Researcher: A tyrosine in a loop near the target's C-terminus sits among several nanobody side chains. The target is a bacterial WYL domain-containing protein: MNYQILDTIKQAARSRQVLRIIYIEKDGTSEGWRYVEPYSFSKDEGEQGLFAWDRAKNGIRRFFIDRISQAEISSETYTPRYQIEIL

The starting nanobody, numbered sequentially along its chain, is: QVQLVESGGGLVQPGRSLRLSCAASGYKLVILYMAWYRQAPGKQRELVASIDVLGDTKYADSVKGRFTISRDNGKNTVYLQMNSLKPEDTAVYYCNVGLGSYWGQGTQVTVSS

Predicted complex (target, then binder):
Amino acid sequence: MNYQILDTIKQAARSRQVLRIIYIEKDGTSEGWRYVEPYSFSKDEGEQGLFAWDRAKNGIRRFFIDRISQAEISSETYTPRYQIEIL
Amino acid sequence: QVQLVESGGGLVQPGRSLRLSCAASGYKLVILYMAWYRQAPGKQRELVASIDVLGDTKYADSVKGRFTISRDNGKNTVYLQMNSLKPEDTAVYYCNVGLGSYWGQGTQVTVSS
Repeated sequence: MNYQILDTIKQAARSRQVLRIIYIEKDGTSEGWRYVEPYSFSKDEGEQGLFAWDRAKNGIRRFFIDRISQAEISSETYTPRYQIEIL
Repeated sequence: QVQLVESGGGLVQPGRSLRLSCAASGYKLVILYMAWYRQAPGKQRELVASIDVLGDTKYADSVKGRFTISRDNGKNTVYLQMNSLKPEDTAVYYCNVGLGSYWGQGTQVTVSS
């Protein structure tokens, strides 16, 4: 678990700031920087996930936190589409 | 403030069914995590079932195949269909939303011969 990335996600959600992430797929590939609106965490016993709206995909997605290689808060804010459950 | 209202509990004979519902008022936005917990006298509160916004569900082993969780996102309402009820299902059932932020007052389910 990368706690610095986890803290960045929490900060973004608390401030309603768009987060940009590098997500490494299971096959090792990446789509580059993805802009997401963070909302909640999954309660899986195995790999902890982030529920976030992917701006390019126009939909809510689950991102496994251990597969997020980079996370940065952008200057853009978002108007929530879902209840923000990250505290 | 969020308010959670559970309903559908009662006294039933073994083998019968009940359907619980929990409406979350005070939210204007869809809630991503919804769950049912239960607490029997002298026991700790335990997860019965959960459902997330993607429709992924999780069940306690003791209820798998008998209970079904579902949700209506437009109403921020979660349901628990309880079939083949057993005396060991006797408990107060609580709904829980938003990763444990809020709990309802509970609804009593009693399964007695």

How do they meet?

Modeller: That tyrosine is the target's Y82. The binder's CDR1 runs past it and Q83 to E85, CDR2 faces the target's strand residues F51, I60 and R62, and CDR3 lies by its K43 and E85. All the complexes are models, so the outcomes are predictions too, with nothing measured. Each round mutates the best binder so far, called the reference.

Researcher: We begin with Y33H in CDR1. The tyrosine rests on the target's K43, and its backbone hydrogen-bonds to E85.

Modeller: The mutation is predicted to be beneficial and enters the reference. H33 keeps the backbone bond, packs on the target's F51, and hydrogen-bonds to S40, E85 and the F41 backbone, while the binder's L99 eases off E85. A smaller ring with polar nitrogens seems to suit this polar patch.

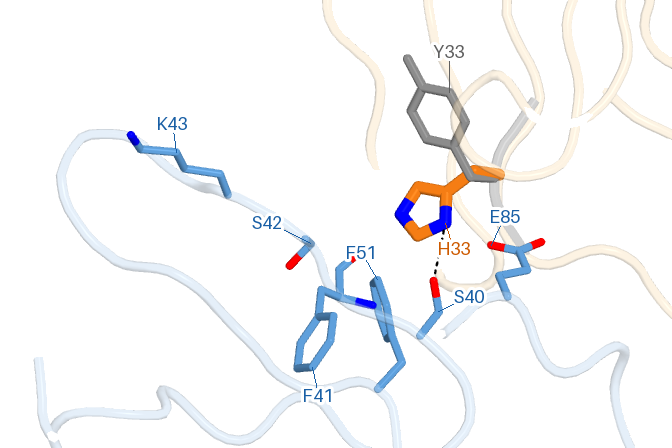
Y33H beside target S40, F41, F51 and E85, with the old side chain gray, the new one orange and target residues blue. Only one of the repeated predictions is pictured each time, with dashes for its possible hydrogen bonds; the discussion ignores those that don't recur across predictions.

Researcher: What about L29K+K58V? L29 in CDR1 lies against the target's P80, Y82 and Q83, and K58 in CDR2 hydrogen-bonds to its K43 backbone.

Modeller: That is a poorer predicted binder, so it is dropped. K29 lies along the target's P80, R81 and Y82, while V58 makes no lasting contact. Either the lost hydrogen bond or a positive charge near R81 could be responsible.

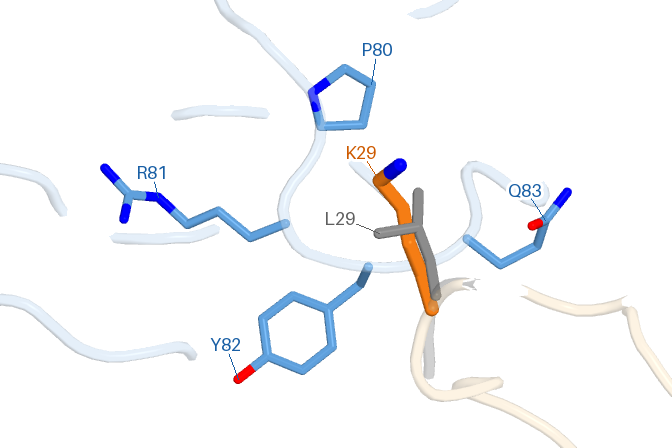
L29K with target P80, R81, Y82 and Q83.

Researcher: And D56W+S101G? D56 in CDR2 forms a salt bridge with the target's R62, whereas S101 in CDR3 has no steady partner.

Modeller: The pair is predicted to be neutral, and the reference stands. W56 packs against R62, and G101 stays out of the interface. An aromatic face on arginine may substitute for the charge pair, or the bridge may contribute little.

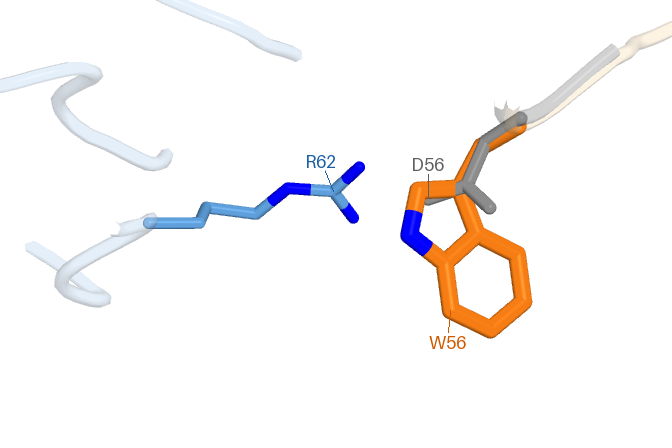
D56W with target R62.

Researcher: G98A adds a methyl group in CDR3, where the glycine only grazes the target's E85.

Modeller: It is also predicted to be neutral and is not kept. A98 settles against E85, so there is room for the methyl, though it brings no evident gain.

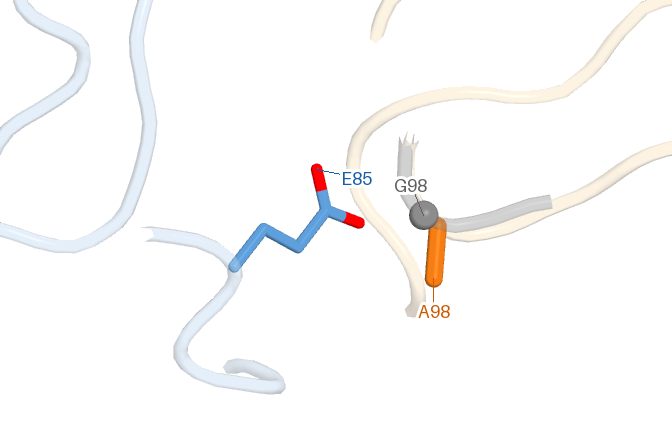
G98A with target E85.

Researcher: L29I+D56L puts a branched isoleucine by the target's P80, Y82 and Q83, and replaces the aspartate paired with R62.

Modeller: This is a far poorer predicted binder, with no reliable docked arrangement, and is discarded. Since position 56 accepts tryptophan, I suspect that branching near the backbone at 29 disturbs CDR1, but the mutations aren't separated.

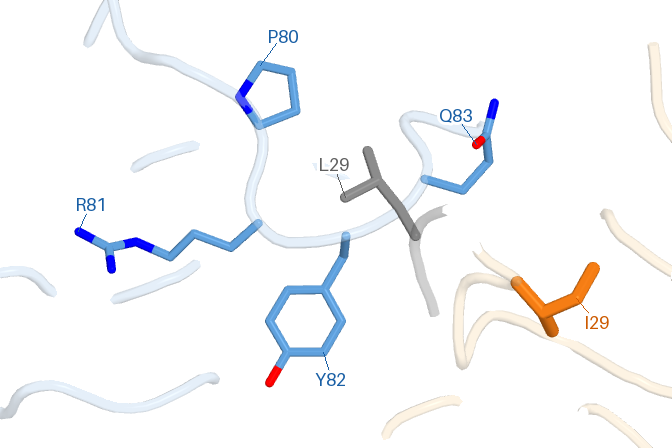
L29I laid onto the earlier design's pose, with target P80, R81, Y82 and Q83.

Researcher: How does L54G+L99R fare? L54 in CDR2 covers the target's F51 and R62, and L99 in CDR3 brushes its S40, F41 and E85.

Modeller: It is predicted to be strongly deleterious, and the reference stays. The binder's placement becomes uncertain. Glycine removes nonpolar cover from F51, and arginine brings bulk and charge to the edge of the site, so either might be the cause.

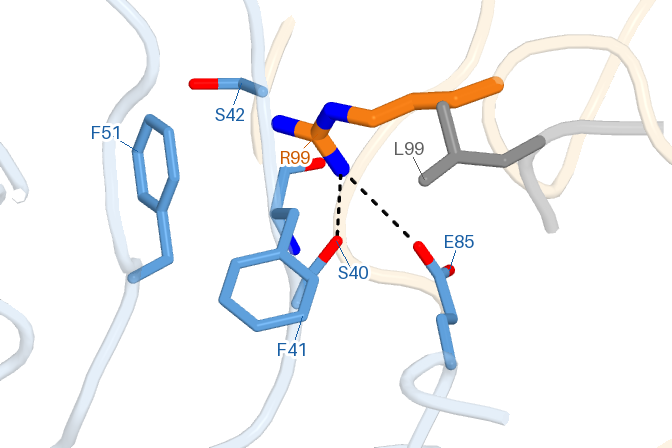
L99R with target S40, F41, S42, F51 and E85.

Researcher: Take L32R+H33A. L32 nestles among the target's Y39, S40, F51, Y82 and E85, with a backbone bond to E85. H33 bonds to S40, F41 and E85.

Modeller: The variant is a much poorer predicted binder, lacking a convincing complex, and is set aside. It plausibly suffers both from a charge in a largely aromatic hollow and from losing the histidine's hydrogen bonds.

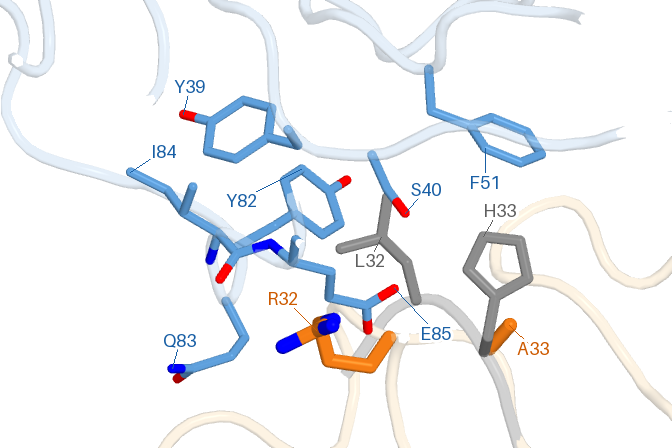
L32R+H33A laid onto the earlier design's pose, with target Y39, S40, F51, Y82 and E85.

Researcher: H33F alone keeps a ring where histidine touches the target's F51 and bonds to S40, F41 and E85.

Modeller: Phenylalanine is predicted to be deleterious, so histidine stays. F33 leans on the target's K43 and retains only the backbone bond to E85, and the binder's L99 packs on E85 again. This resembles the starting tyrosine, suggesting that histidine's advantage lies in its compact, hydrogen-bonding ring.

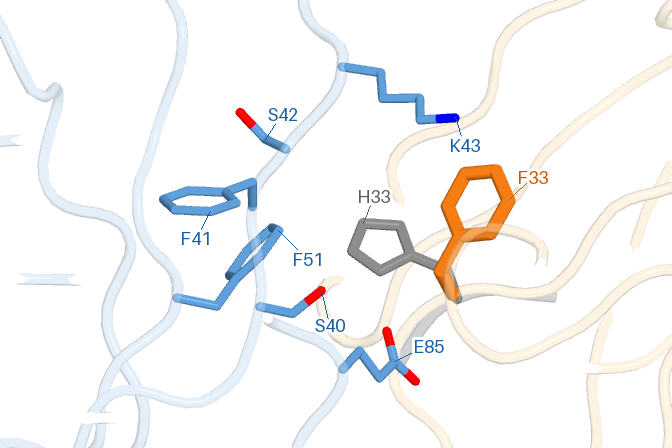
H33F with target S40, F41, K43, F51 and E85.

Researcher: V53L+G98Q enlarges two residues. V53 in CDR2 touches the target's F51 and Y82, and G98 skims E85.

Modeller: Together they are predicted to be neutral and are not adopted. L53 meets the target's I60 and Y82, and Q98 rests on E85. Meanwhile the binder's L32 loses touch with E85, and L54 with R62, so gains and losses may cancel.

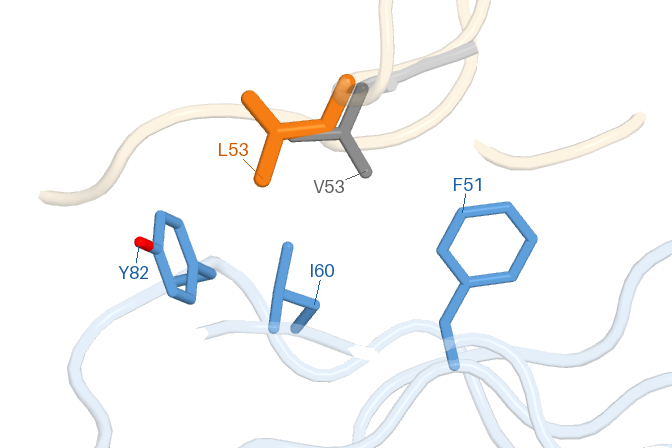
V53L with target F51, I60 and Y82.

Researcher: Consider L29V+V30L. L29 contacts the target's P80, Y82 and Q83. V30 packs on Y82 and pairs backbone to backbone with Q83.

Modeller: The predicted effect is strongly deleterious, with no dependable binding geometry, so neither is kept. The swap moves a branch near the backbone from position 30 to 29. That might disturb the pairing with Q83, though neither mutation is tested alone.

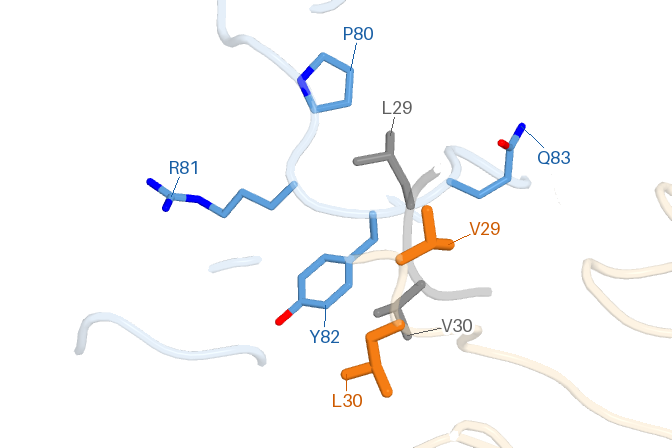
L29V+V30L with target P80, R81, Y82 and Q83.

Researcher: D56G+L99A trims both the partner of the target's R62 and the leucine lightly touching its S40, F41 and E85.

Modeller: The trimming is predicted to be neutral, leaving the reference unchanged. G56 has no stable contact, and A99 grazes the target's S40, K43 and E85. R62 also loses its salt bridge with the binder's D52 and its packing with L54, so contacts to this arginine appear dispensable.

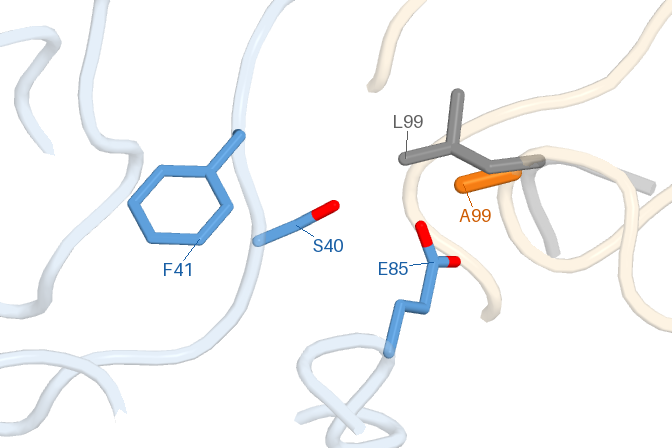
L99A with target S40, F41 and E85.

Researcher: What does Y27L do? This CDR1 tyrosine packs against just the target's Q83.

Modeller: It is predicted to be strongly deleterious, and tyrosine is retained. No trustworthy complex emerges. The lost contact hardly explains so large an effect, although the ring may also support the shape of CDR1.

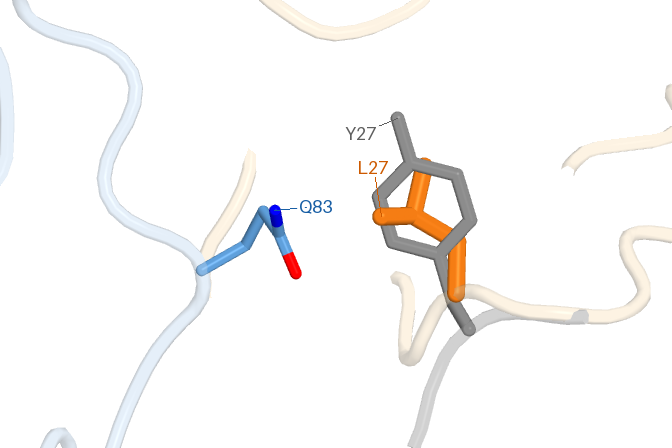
Y27L laid onto the earlier design's pose, with target Q83.

Researcher: Then L29F+D52S? L29 sits on the target's P80, Y82 and Q83, while D52 in CDR2 touches F51 and pairs with R62.

Modeller: That gives a far poorer predicted binder with no settled position, and it is dropped. Phenylalanine may crowd the target's loop, or serine may fail to support CDR2. The missing bridge alone is a weak explanation, because D56G+L99A loses it without harm.

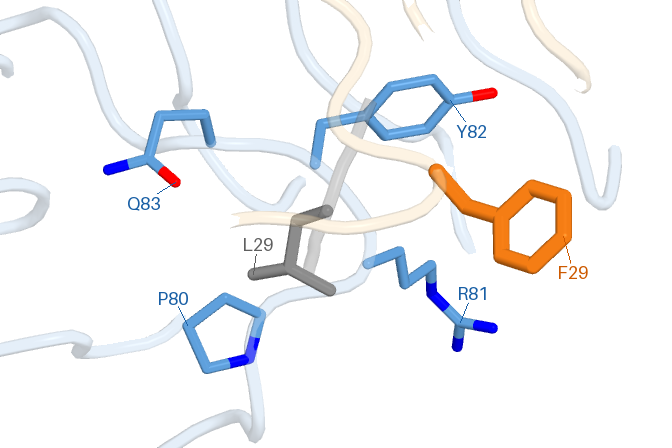
L29F laid onto the earlier design's pose, with target P80, R81, Y82 and Q83.

Researcher: H33F+D52Y changes two residues touching the target's F51. H33 also bonds to S40, F41 and E85, and D52 to R62.

Modeller: The combination is predicted to be strongly deleterious, yields no reliable complex, and is discarded. The drop exceeds that of H33F alone, so Y52 probably adds to the harm, perhaps by crowding the space around F51.

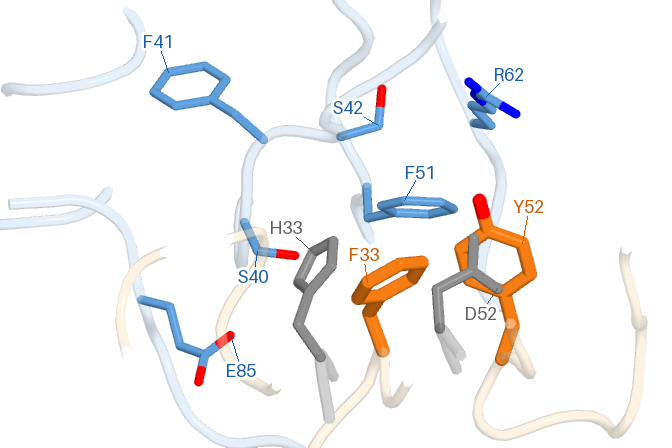
H33F+D52Y with target S40, F41, F51, R62 and E85.

Researcher: L32P alters the leucine set among the target's Y39, S40, F51 and Y82, whose backbone bonds to E85.

Modeller: Proline makes a much poorer predicted binder, without a credible fit, so the reference holds. It has no backbone NH to donate, restricts the chain and reaches less far into the hollow. Any of these could undo this anchor.

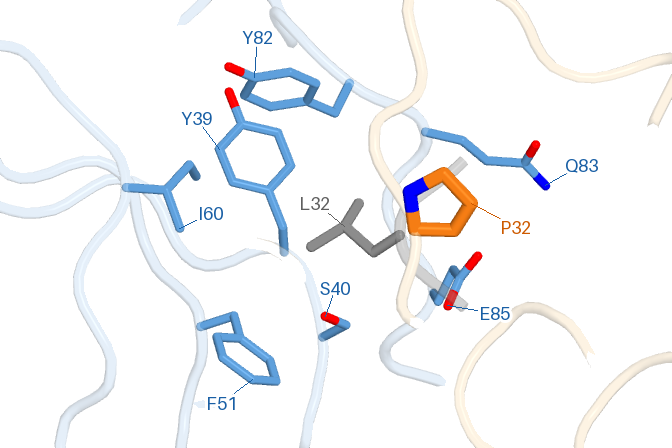
L32P with target Y39, S40, F51, Y82 and E85.

Researcher: What of V30I+L32I? V30 touches the target's Y82 and pairs with the Q83 backbone, and L32 occupies that same hollow beside E85.

Modeller: This is a better predicted binder and becomes the reference. Both isoleucines keep their predecessors' partners and backbone bonds, and the binder's H33 and L99 now pack on the target's K43. Isoleucine favors an extended backbone, which may steady this stretch, but I can't credit either mutation alone.

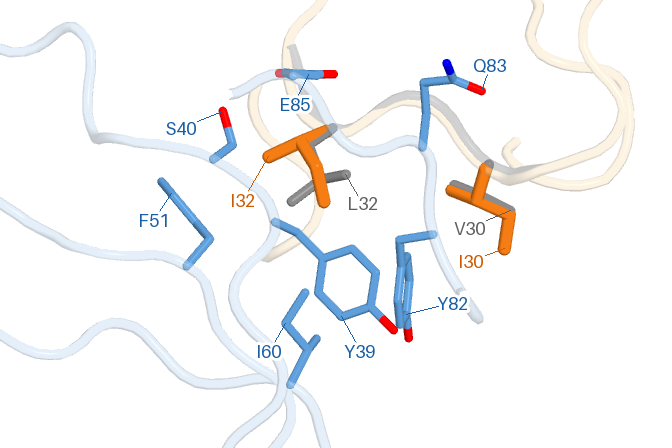
V30I+L32I with target Y39, S40, F51, Y82, Q83 and E85.

Researcher: On that background comes D52Y+G98K. D52 contacts the target's F51 and R62, and G98 lightly touches E85.

Modeller: The pair is predicted to be strongly deleterious and is not kept. Y52 packs on the target's S42 and F51 and bonds to the K43 backbone, while K98 presses a like charge against K43. The binder's L99 reaches Q83, but H33 loses its bonds to S40 and F41 and its contact with S42. Disruption of the histidine and charge repulsion may both contribute.

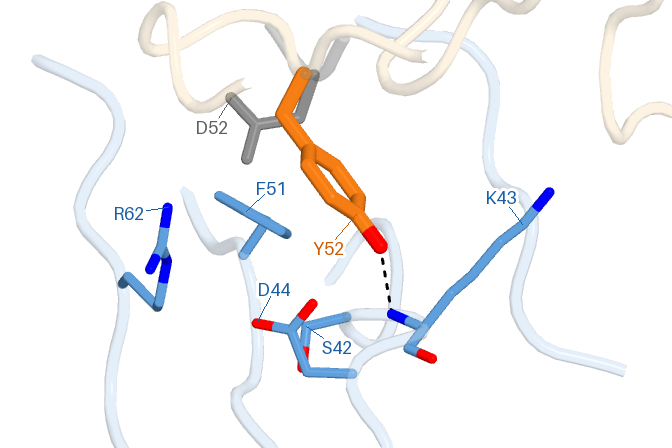
D52Y with target S42, K43, D44, F51 and R62.

Researcher: And L29P+G98A? L29 lies on the target's P80, Y82 and Q83, and G98 is again just brushing E85.

Modeller: It is predicted to be beneficial and becomes the reference. P29 packs only on Y82, and A98 on E85. The binder's I30 gains a backbone bond to the target's R81, Y27 a hydrogen bond to Q83, and H33 one to E85, though it leaves S42. Proline may preshape CDR1. It is the likelier contributor, since G98A alone is neutral, but that result comes from an earlier reference.

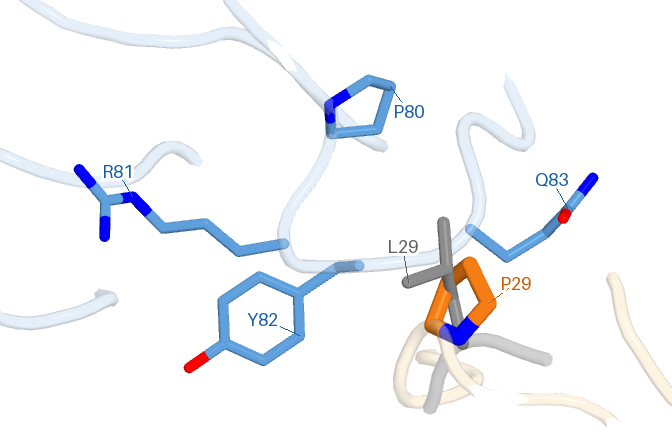
L29P with target P80, R81, Y82 and Q83.

Researcher: Which design is best overall?

Modeller: The one carrying L29P+V30I+L32I+Y33H+G98A. It is a far better predicted binder than the start, with a confidently modelled interface: QVQLVESGGGLVQPGRSLRLSCAASGYKPIIIHMAWYRQAPGKQRELVASIDVLGDTKYADSVKGRFTISRDNGKNTVYLQMNSLKPEDTAVYYCNVALGSYWGQGTQVTVSS

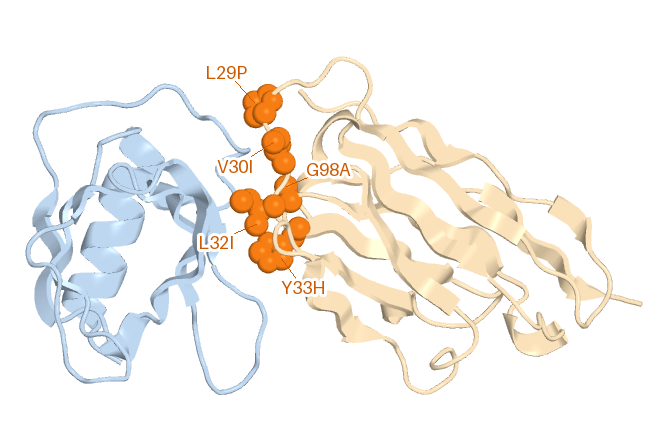
The final complex, target pale blue and binder pale orange, with side chains that differ from the start as orange spheres.

Researcher: So what does this target want from a binder?

Modeller: The predictions favor a CDR1 that lies along the target's R81 to E85 stretch and hydrogen-bonds to it through the backbone. The favored side chains are tyrosine at 27 against Q83, proline at 29 and isoleucine at 30 on Y82, and isoleucine at 32 in the hollow lined by Y39, F51 and Y82. At 33, histidine bonds to S40, F41 and E85 and does better than tyrosine or phenylalanine.

In CDR2, they favor keeping D52 and nonpolar residues at 53 and 54 around the target's F51, with K58 reaching its K43 backbone and D44. Position 56 looks permissive, and alanine is tolerated at 98 and 99.

They argue against leucine at 27 and proline at 32. On evidence from paired mutations only, they also disfavor tyrosine at 52, positive charge at 32, 98 or 99, and lysine, isoleucine, valine or phenylalanine at 29.